Mutating an antibody Fv against a GIY-YIG nuclease family protein

The target was a GIY-YIG nuclease family protein from Eubacteriales, possibly a single domain of it: MYYTYILRCSDNSLYTGITADINRRMSEHFSQNEKCAKYTRTHKAAKLESVWISENRATASKLEYHIKQLTKKQKENIISDKSLALLNKIIPIGNYKYSDIELNIQSK

The starting Fv, numbered sequentially along each chain, was: VH: QVQLQQPGAELVMPGASVKLSCKASGYTSTDAFFHWVKQRPGEGLEWIGEIDYEEGKINDNQKFKGKATLTVDKSSSTAYMQLSSLTSEDSAVYYCAREEEDDLTIYGMQYWGQGTSVTVSS VL: DIQMTQSPSSLSASLGGKVTITCKASQDIDYLLAWYQHKPGKGPRLLIHYAKNLRPGIPSRFSGSGSGRDYSFSISNLEPVDIATYYCLQLDVVQTFGAGTKLELK

All structures and effects described here are model predictions, untested by experiment.

With heavy-chain Glu99Pro + Thr105Ile introduced, predicted affinity fell, so the starting Fv remained the parent sequence. In CDR-H3, Glu99 had formed a salt bridge with target Arg57, while Thr105 had rested against target Glu64 and hydrogen-bonded to Lys68. In a shifted pose, Pro99 made no lasting contact and Ile105 lay against Arg57. Losing polar partners for this charged surface probably contributed.

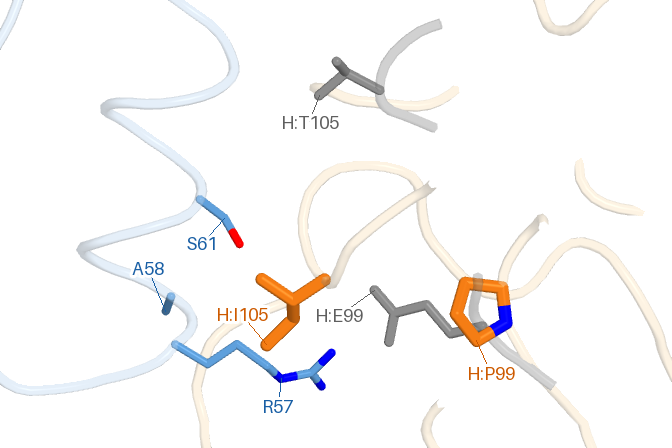
Heavy-chain Glu99Pro + Thr105Ile near target Arg57, Ala58 and Ser61, with the old binder overlaid on the new pose (old side chains gray, new ones orange, target residues blue). Only one of the repeated predictions is pictured each time, with dashes for its possible hydrogen bonds; only those that persist from model to model count as bonds in the text.

When heavy-chain Asp103Glu + light-chain Tyr50Ser was applied, modelled binding stayed about the same, and the parent sequence was retained. Glu103 still leaned on target Tyr15 and Tyr39, though without the hydrogen bond to the Tyr39 backbone. In CDR-L2, serine reached target Tyr65 as tyrosine had. The surviving packing may explain the tolerance.

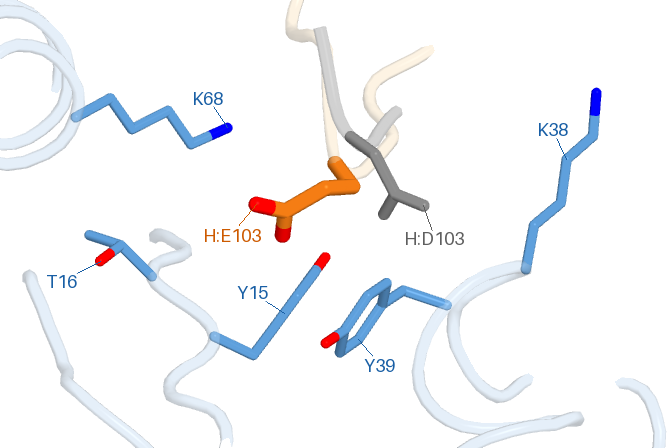
Heavy-chain Asp103Glu with target Tyr15, Lys38 and Tyr39.

The predicted outcome of heavy-chain Glu50Leu + Thr105Tyr was a loss of binding, and the pair was dropped. The complex could not be modelled reliably, leaving the new contacts unknown. Leucine could not, however, reproduce the salt bridge from Glu50 in CDR-H2 to target Arg57.

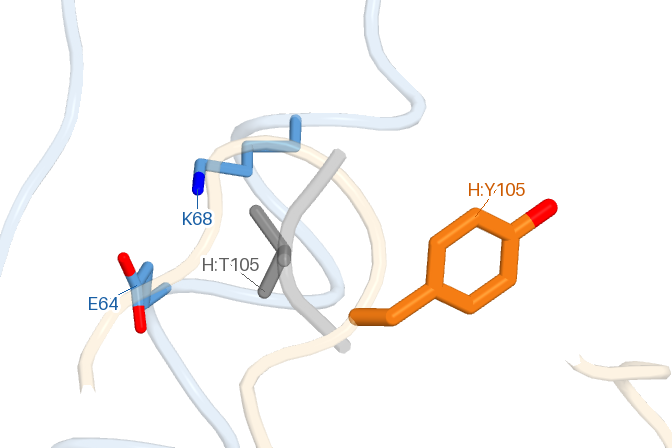
Heavy-chain Thr105Tyr with target Glu64 and Lys68.

Under heavy-chain Phe33Leu + light-chain Asp30Asn, predicted binding was far worse, and neither mutation was kept. Phe33 in CDR-H1 had lain against target Arg57, and Asp30 in CDR-L1 against target Lys62. Again no trustworthy pose emerged, but removing an aromatic ring and a negative charge beside these basic residues was plausibly costly.

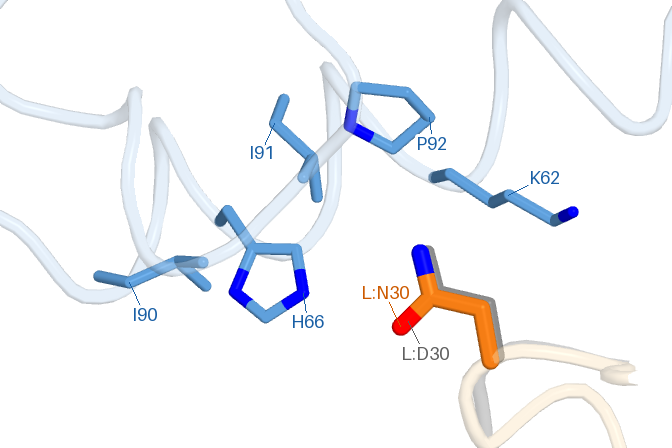
Light-chain Asp30Asn with target Lys62 and His66.

With heavy-chain Thr105Ser + light-chain Tyr31Ile introduced, computed affinity rose, and this variant became the parent sequence. Ser105 hydrogen-bonded to target Glu64, whereas threonine had bonded to Lys68. Ile31 settled against target Tyr65, where the original tyrosine had made no stable contact. The polar bond, the hydrophobic contact or both could have helped.

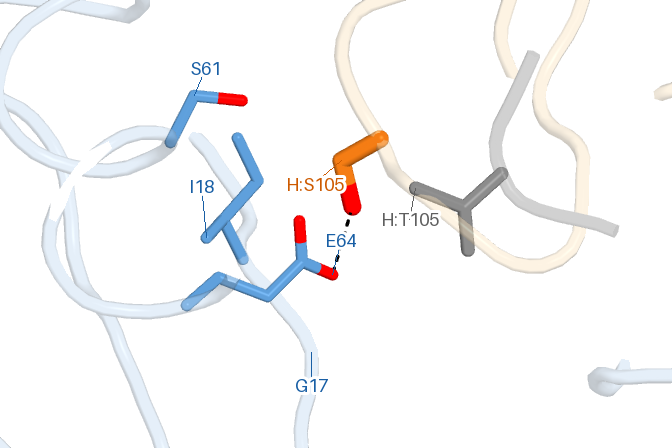
Heavy-chain Thr105Ser with target Ile18, Ser61 and Glu64, the old binder overlaid on the new pose.

When light-chain Leu91Phe + Val93Lys was applied, modelled binding weakened, so the parent sequence stood. In CDR-L3, Phe91 only grazed target Ala58, as leucine had, while Lys93 gave up valine's contact with target Asn56. Heavy-chain Asp31 also lost a salt bridge to target Arg24, and light-chain Asp30 a hydrogen bond to target His66. New contacts elsewhere apparently did not compensate.

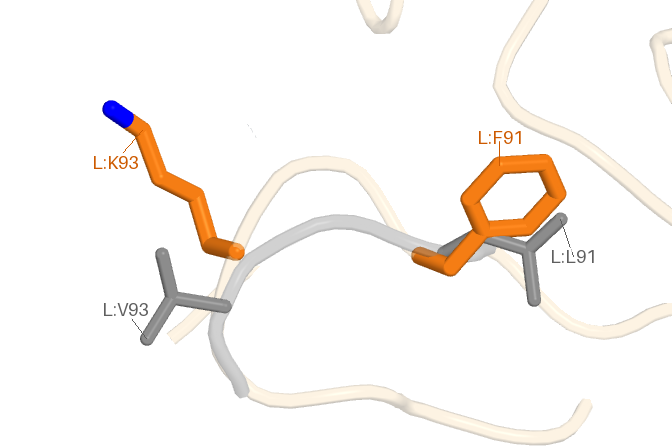
Light-chain Leu91Phe + Val93Lys, with the old binder overlaid on the new pose and no target residue near enough to draw.

The predicted outcome of heavy-chain Glu99Arg + light-chain Val93Ile was a large loss of binding, and both were discarded. Ile93 preserved the contact with target Asn56, but Arg99 put a positive charge beside target Arg57, replacing a salt bridge. Repulsion was the likeliest cause and, together with the proline result, suggested that position 99 needed an acid.

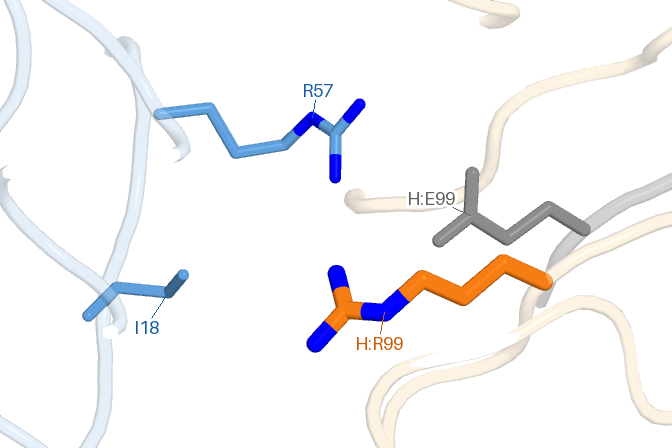
Heavy-chain Glu99Arg with target Ile18 and Arg57.

Under heavy-chain Glu55Ser + light-chain Ile31Trp, computed binding was worse, leaving the parent sequence unchanged. Glu55 in CDR-H2 had paired with target Arg24 despite sitting near Asp21, and serine engaged neither. The pose moved, and the bulky Trp31 merely brushed target His66 and Ile90 instead of resting on Tyr65. Either loss could have mattered.

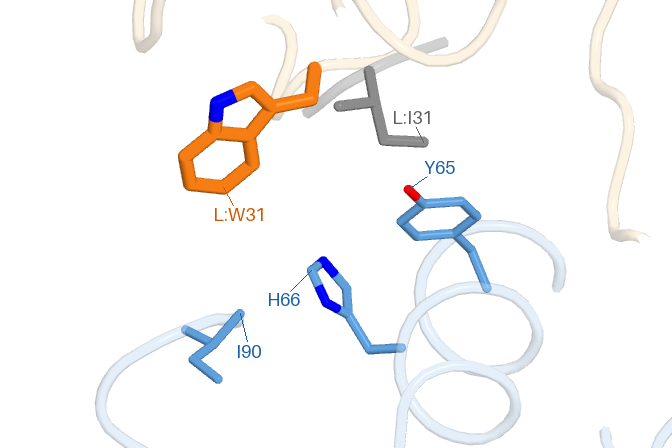
Light-chain Ile31Trp with target Tyr65, His66 and Ile90.

With heavy-chain Ser105Asn + light-chain Asp30Ala introduced, predicted affinity fell sharply, and the pair was set aside. Asn105 lay against target Lys68 without serine's bond to Glu64. Ala30 still touched target Lys62 but could not hydrogen-bond to His66. Heavy-chain Asp31 and Glu54 also ended up near target Glu28, probably adding repulsion to the two missing bonds.

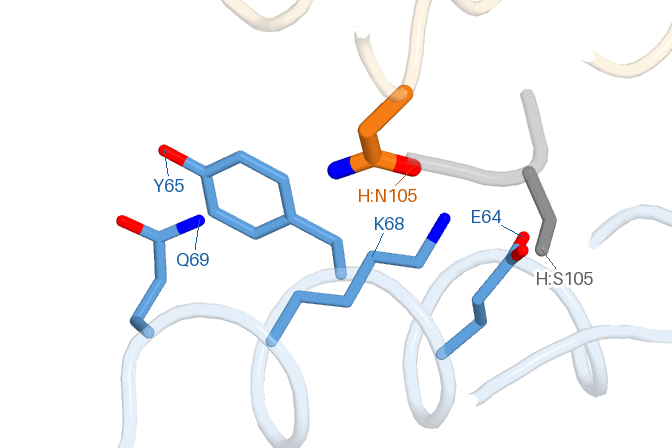
Heavy-chain Ser105Asn with target Glu64, Tyr65 and Lys68, the old binder overlaid on the new pose.

When heavy-chain Thr28Ile + Glu101Leu was applied, modelled binding was essentially unchanged, and the parent sequence stayed. Neither original residue had held a persistent contact in that parent. Ile28 in CDR-H1 made none either, while Leu101 in CDR-H3 met target Ile18, showing that an added hydrophobic contact need not bring a predicted gain.

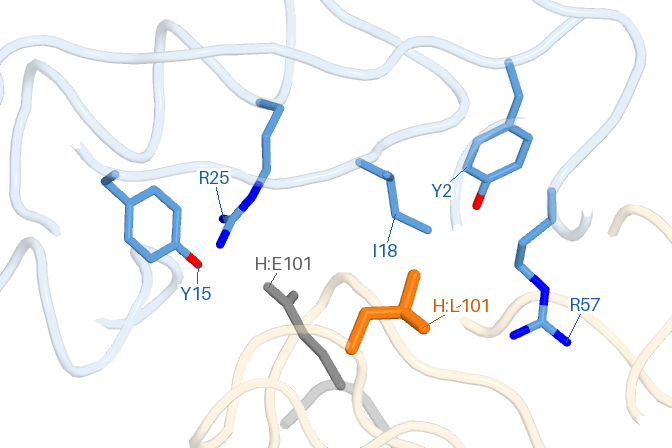
Heavy-chain Glu101Leu with target Tyr15, Ile18 and Arg25.

The predicted outcome of heavy-chain Asp31Tyr + Tyr107Gly was a gain in binding, and both mutations entered the parent sequence. In CDR-H1, Tyr31 traded the salt bridge with target Arg24 for packing against Arg25, Glu28 and Lys35, plus a hydrogen bond to Glu28. Tyrosine plausibly suited this mixed-charge patch because its ring could lie along long side chains while its hydroxyl bonded to the acid. Tyr107 in CDR-H3 had only skimmed target Arg57, so the contact-free glycine sacrificed little, though its own contribution was unresolved.

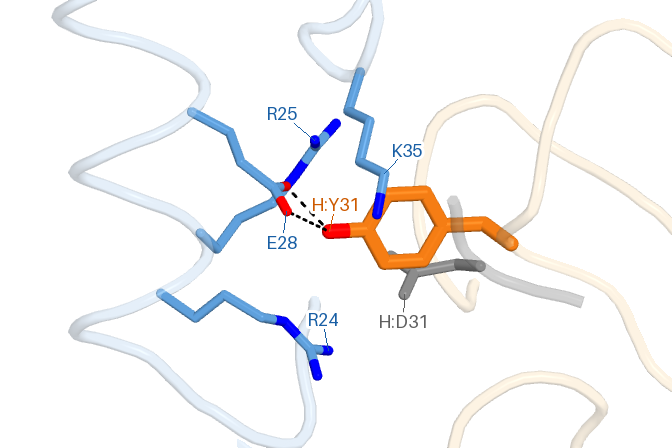
Heavy-chain Asp31Tyr with target Arg24, Arg25, Glu28 and Lys35.

Under heavy-chain Asp102Glu + Ser105Arg, computed binding was better, and the pair was carried into the parent sequence. Asp102 had lacked a stable contact, but the longer Glu102 reached target Ala37 and Lys38, bonding to the Lys38 backbone and, through its own backbone, to Arg25. Arg105 replaced serine's hydrogen bond to target Glu64 with a salt bridge, despite nearby Lys68, and bonded to Tyr15 and, through its backbone, to Arg57. Heavy-chain Asp103 and Leu104 also gained contacts with target Ile18, including a backbone-to-backbone bond from Leu104. Together, the longer side chains seemed to seat CDR-H3 against this target strand.

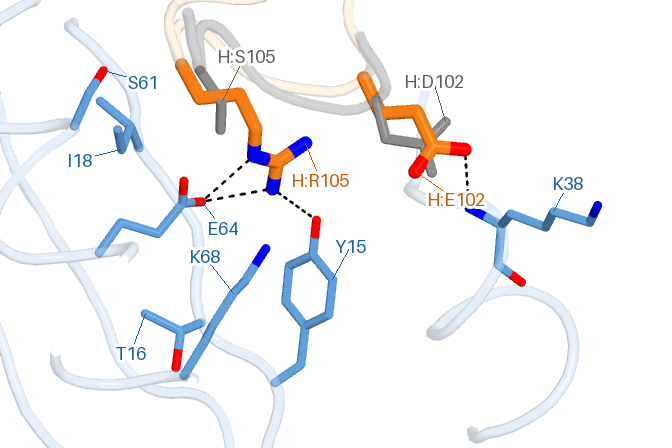
Heavy-chain Asp102Glu + Ser105Arg with target Tyr15, Ile18, Lys38, Glu64 and Lys68.

With heavy-chain Tyr31Arg + Glu50Asp introduced, predicted affinity dropped steeply, and the parent sequence was kept. Arg31 lost tyrosine's contacts with target Arg25 and Glu28 and sat near the like-charged Arg24. Asp50 retained its charge but no longer bridged to target Arg57, presumably being too short. Heavy-chain Leu104 also let go of target Tyr2 and Ile18.

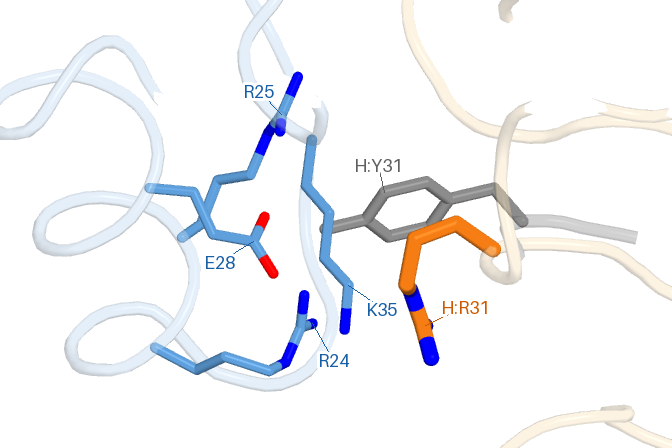
Heavy-chain Tyr31Arg with target Arg24, Arg25 and Glu28.

When heavy-chain Phe33Tyr + Asp103His was applied, modelled binding weakened greatly, and neither mutation was adopted. Tyr33 stayed against target Arg57 and added a hydrogen bond to Tyr2. Asp103 had hydrogen-bonded to target Tyr5 and Tyr15, nestled against Gly17 and Ile18, and formed a salt bridge with Arg25, whereas histidine managed only a hydrogen bond to Arg25. Dismantling this network around a small acid was the more probable cause.

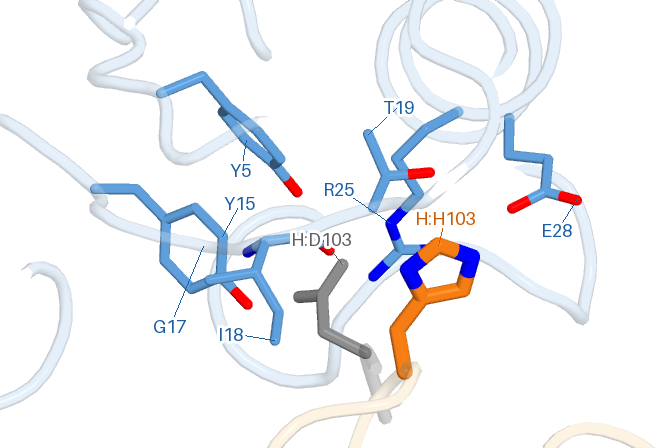
Heavy-chain Asp103His with target Tyr5, Tyr15, Ile18 and Arg25.

The predicted outcome of heavy-chain Glu102Asp + light-chain Leu32Gln was a major loss of binding, so the parent sequence was unchanged. Asp102 held on to target Lys38 but lost Ala37 and Arg25. In CDR-L1, the polar Gln32 kept leucine's contact with target Lys62 but not Ala58. The pose shifted, and heavy-chain Asp103 lost its bonds to target Tyr5 and Tyr15, suggesting that one or both original residues had helped position CDR-H3.

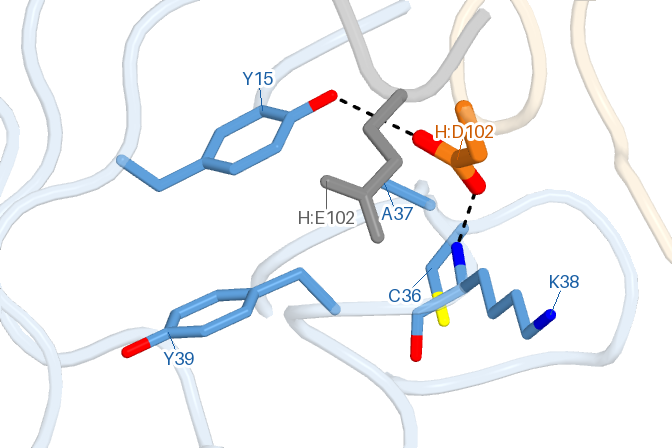
Heavy-chain Glu102Asp with target Ala37, Lys38 and Tyr39, the old binder overlaid on the new pose.

Under heavy-chain Arg105Ser + light-chain Ile31Tyr, computed binding was much worse, and both reversions were dropped. Ser105 hydrogen-bonded to target Glu64 but lacked the salt bridge and the bond to Tyr15, and heavy-chain Glu102 lost its bond to target Arg25. Light-chain Tyr31 now touched target His66 as well as Tyr65, so the contacts pointed more toward the missing arginine, without isolating it.

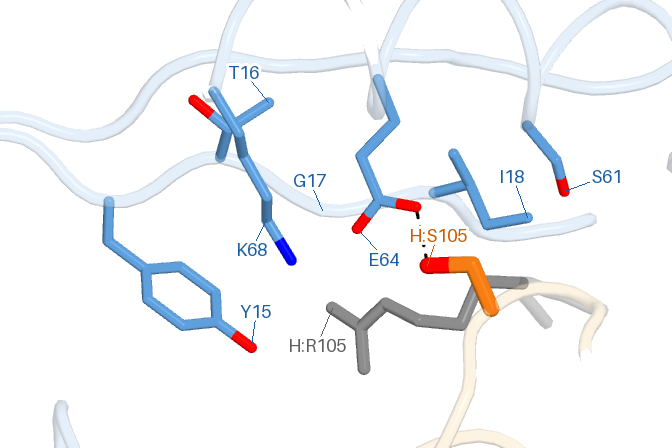
Heavy-chain Arg105Ser with target Tyr15, Ile18, Glu64 and Lys68.

The best design carried heavy-chain Asp31Tyr + Asp102Glu + Thr105Arg + Tyr107Gly and light-chain Tyr31Ile. It had a confidently modelled interface and was predicted to bind far better than the starting Fv.

Its sequence was: VH: QVQLQQPGAELVMPGASVKLSCKASGYTSTYAFFHWVKQRPGEGLEWIGEIDYEEGKINDNQKFKGKATLTVDKSSSTAYMQLSSLTSEDSAVYYCAREEEEDLRIGGMQYWGQGTSVTVSS VL: DIQMTQSPSSLSASLGGKVTITCKASQDIDILLAWYQHKPGKGPRLLIHYAKNLRPGIPSRFSGSGSGRDYSFSISNLEPVDIATYYCLQLDVVQTFGAGTKLELK

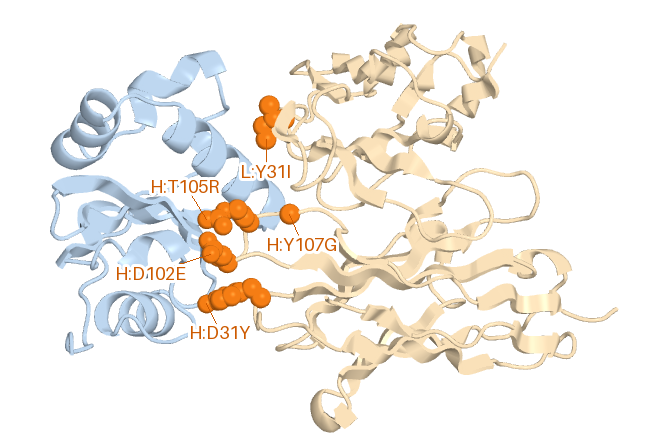
The final complex, with the target pale blue, the binder pale orange and side chains that differ from the start as orange spheres.

Because mutations came in pairs, preferences at single positions remained inferences. The predictions favored a central CDR-H3, with Glu102 reaching target Ala37 and Lys38, Asp103 bonding to Tyr5, Tyr15 and Arg25, and Arg105 pairing with Glu64. Hydrophobic heavy-chain Leu104 and Ile106, never varied, covered target Ile18 and the helix around Ala58. Around target Arg57, the predictions favored full-length glutamates at heavy-chain 50 and 99 and an aromatic ring at 33, with heavy-chain Tyr31 serving target Arg25 and Glu28. On the light chain, they favored Asp30 beside target Lys62 and His66, and aliphatic residues at 31, 32 and 93 against target Tyr65, Ala58 and Asn56, respectively. They argued against positive charges near target Arg24 or Arg57, shortening the glutamates that made contacts, and giving up the polar bonds that held CDR-H3.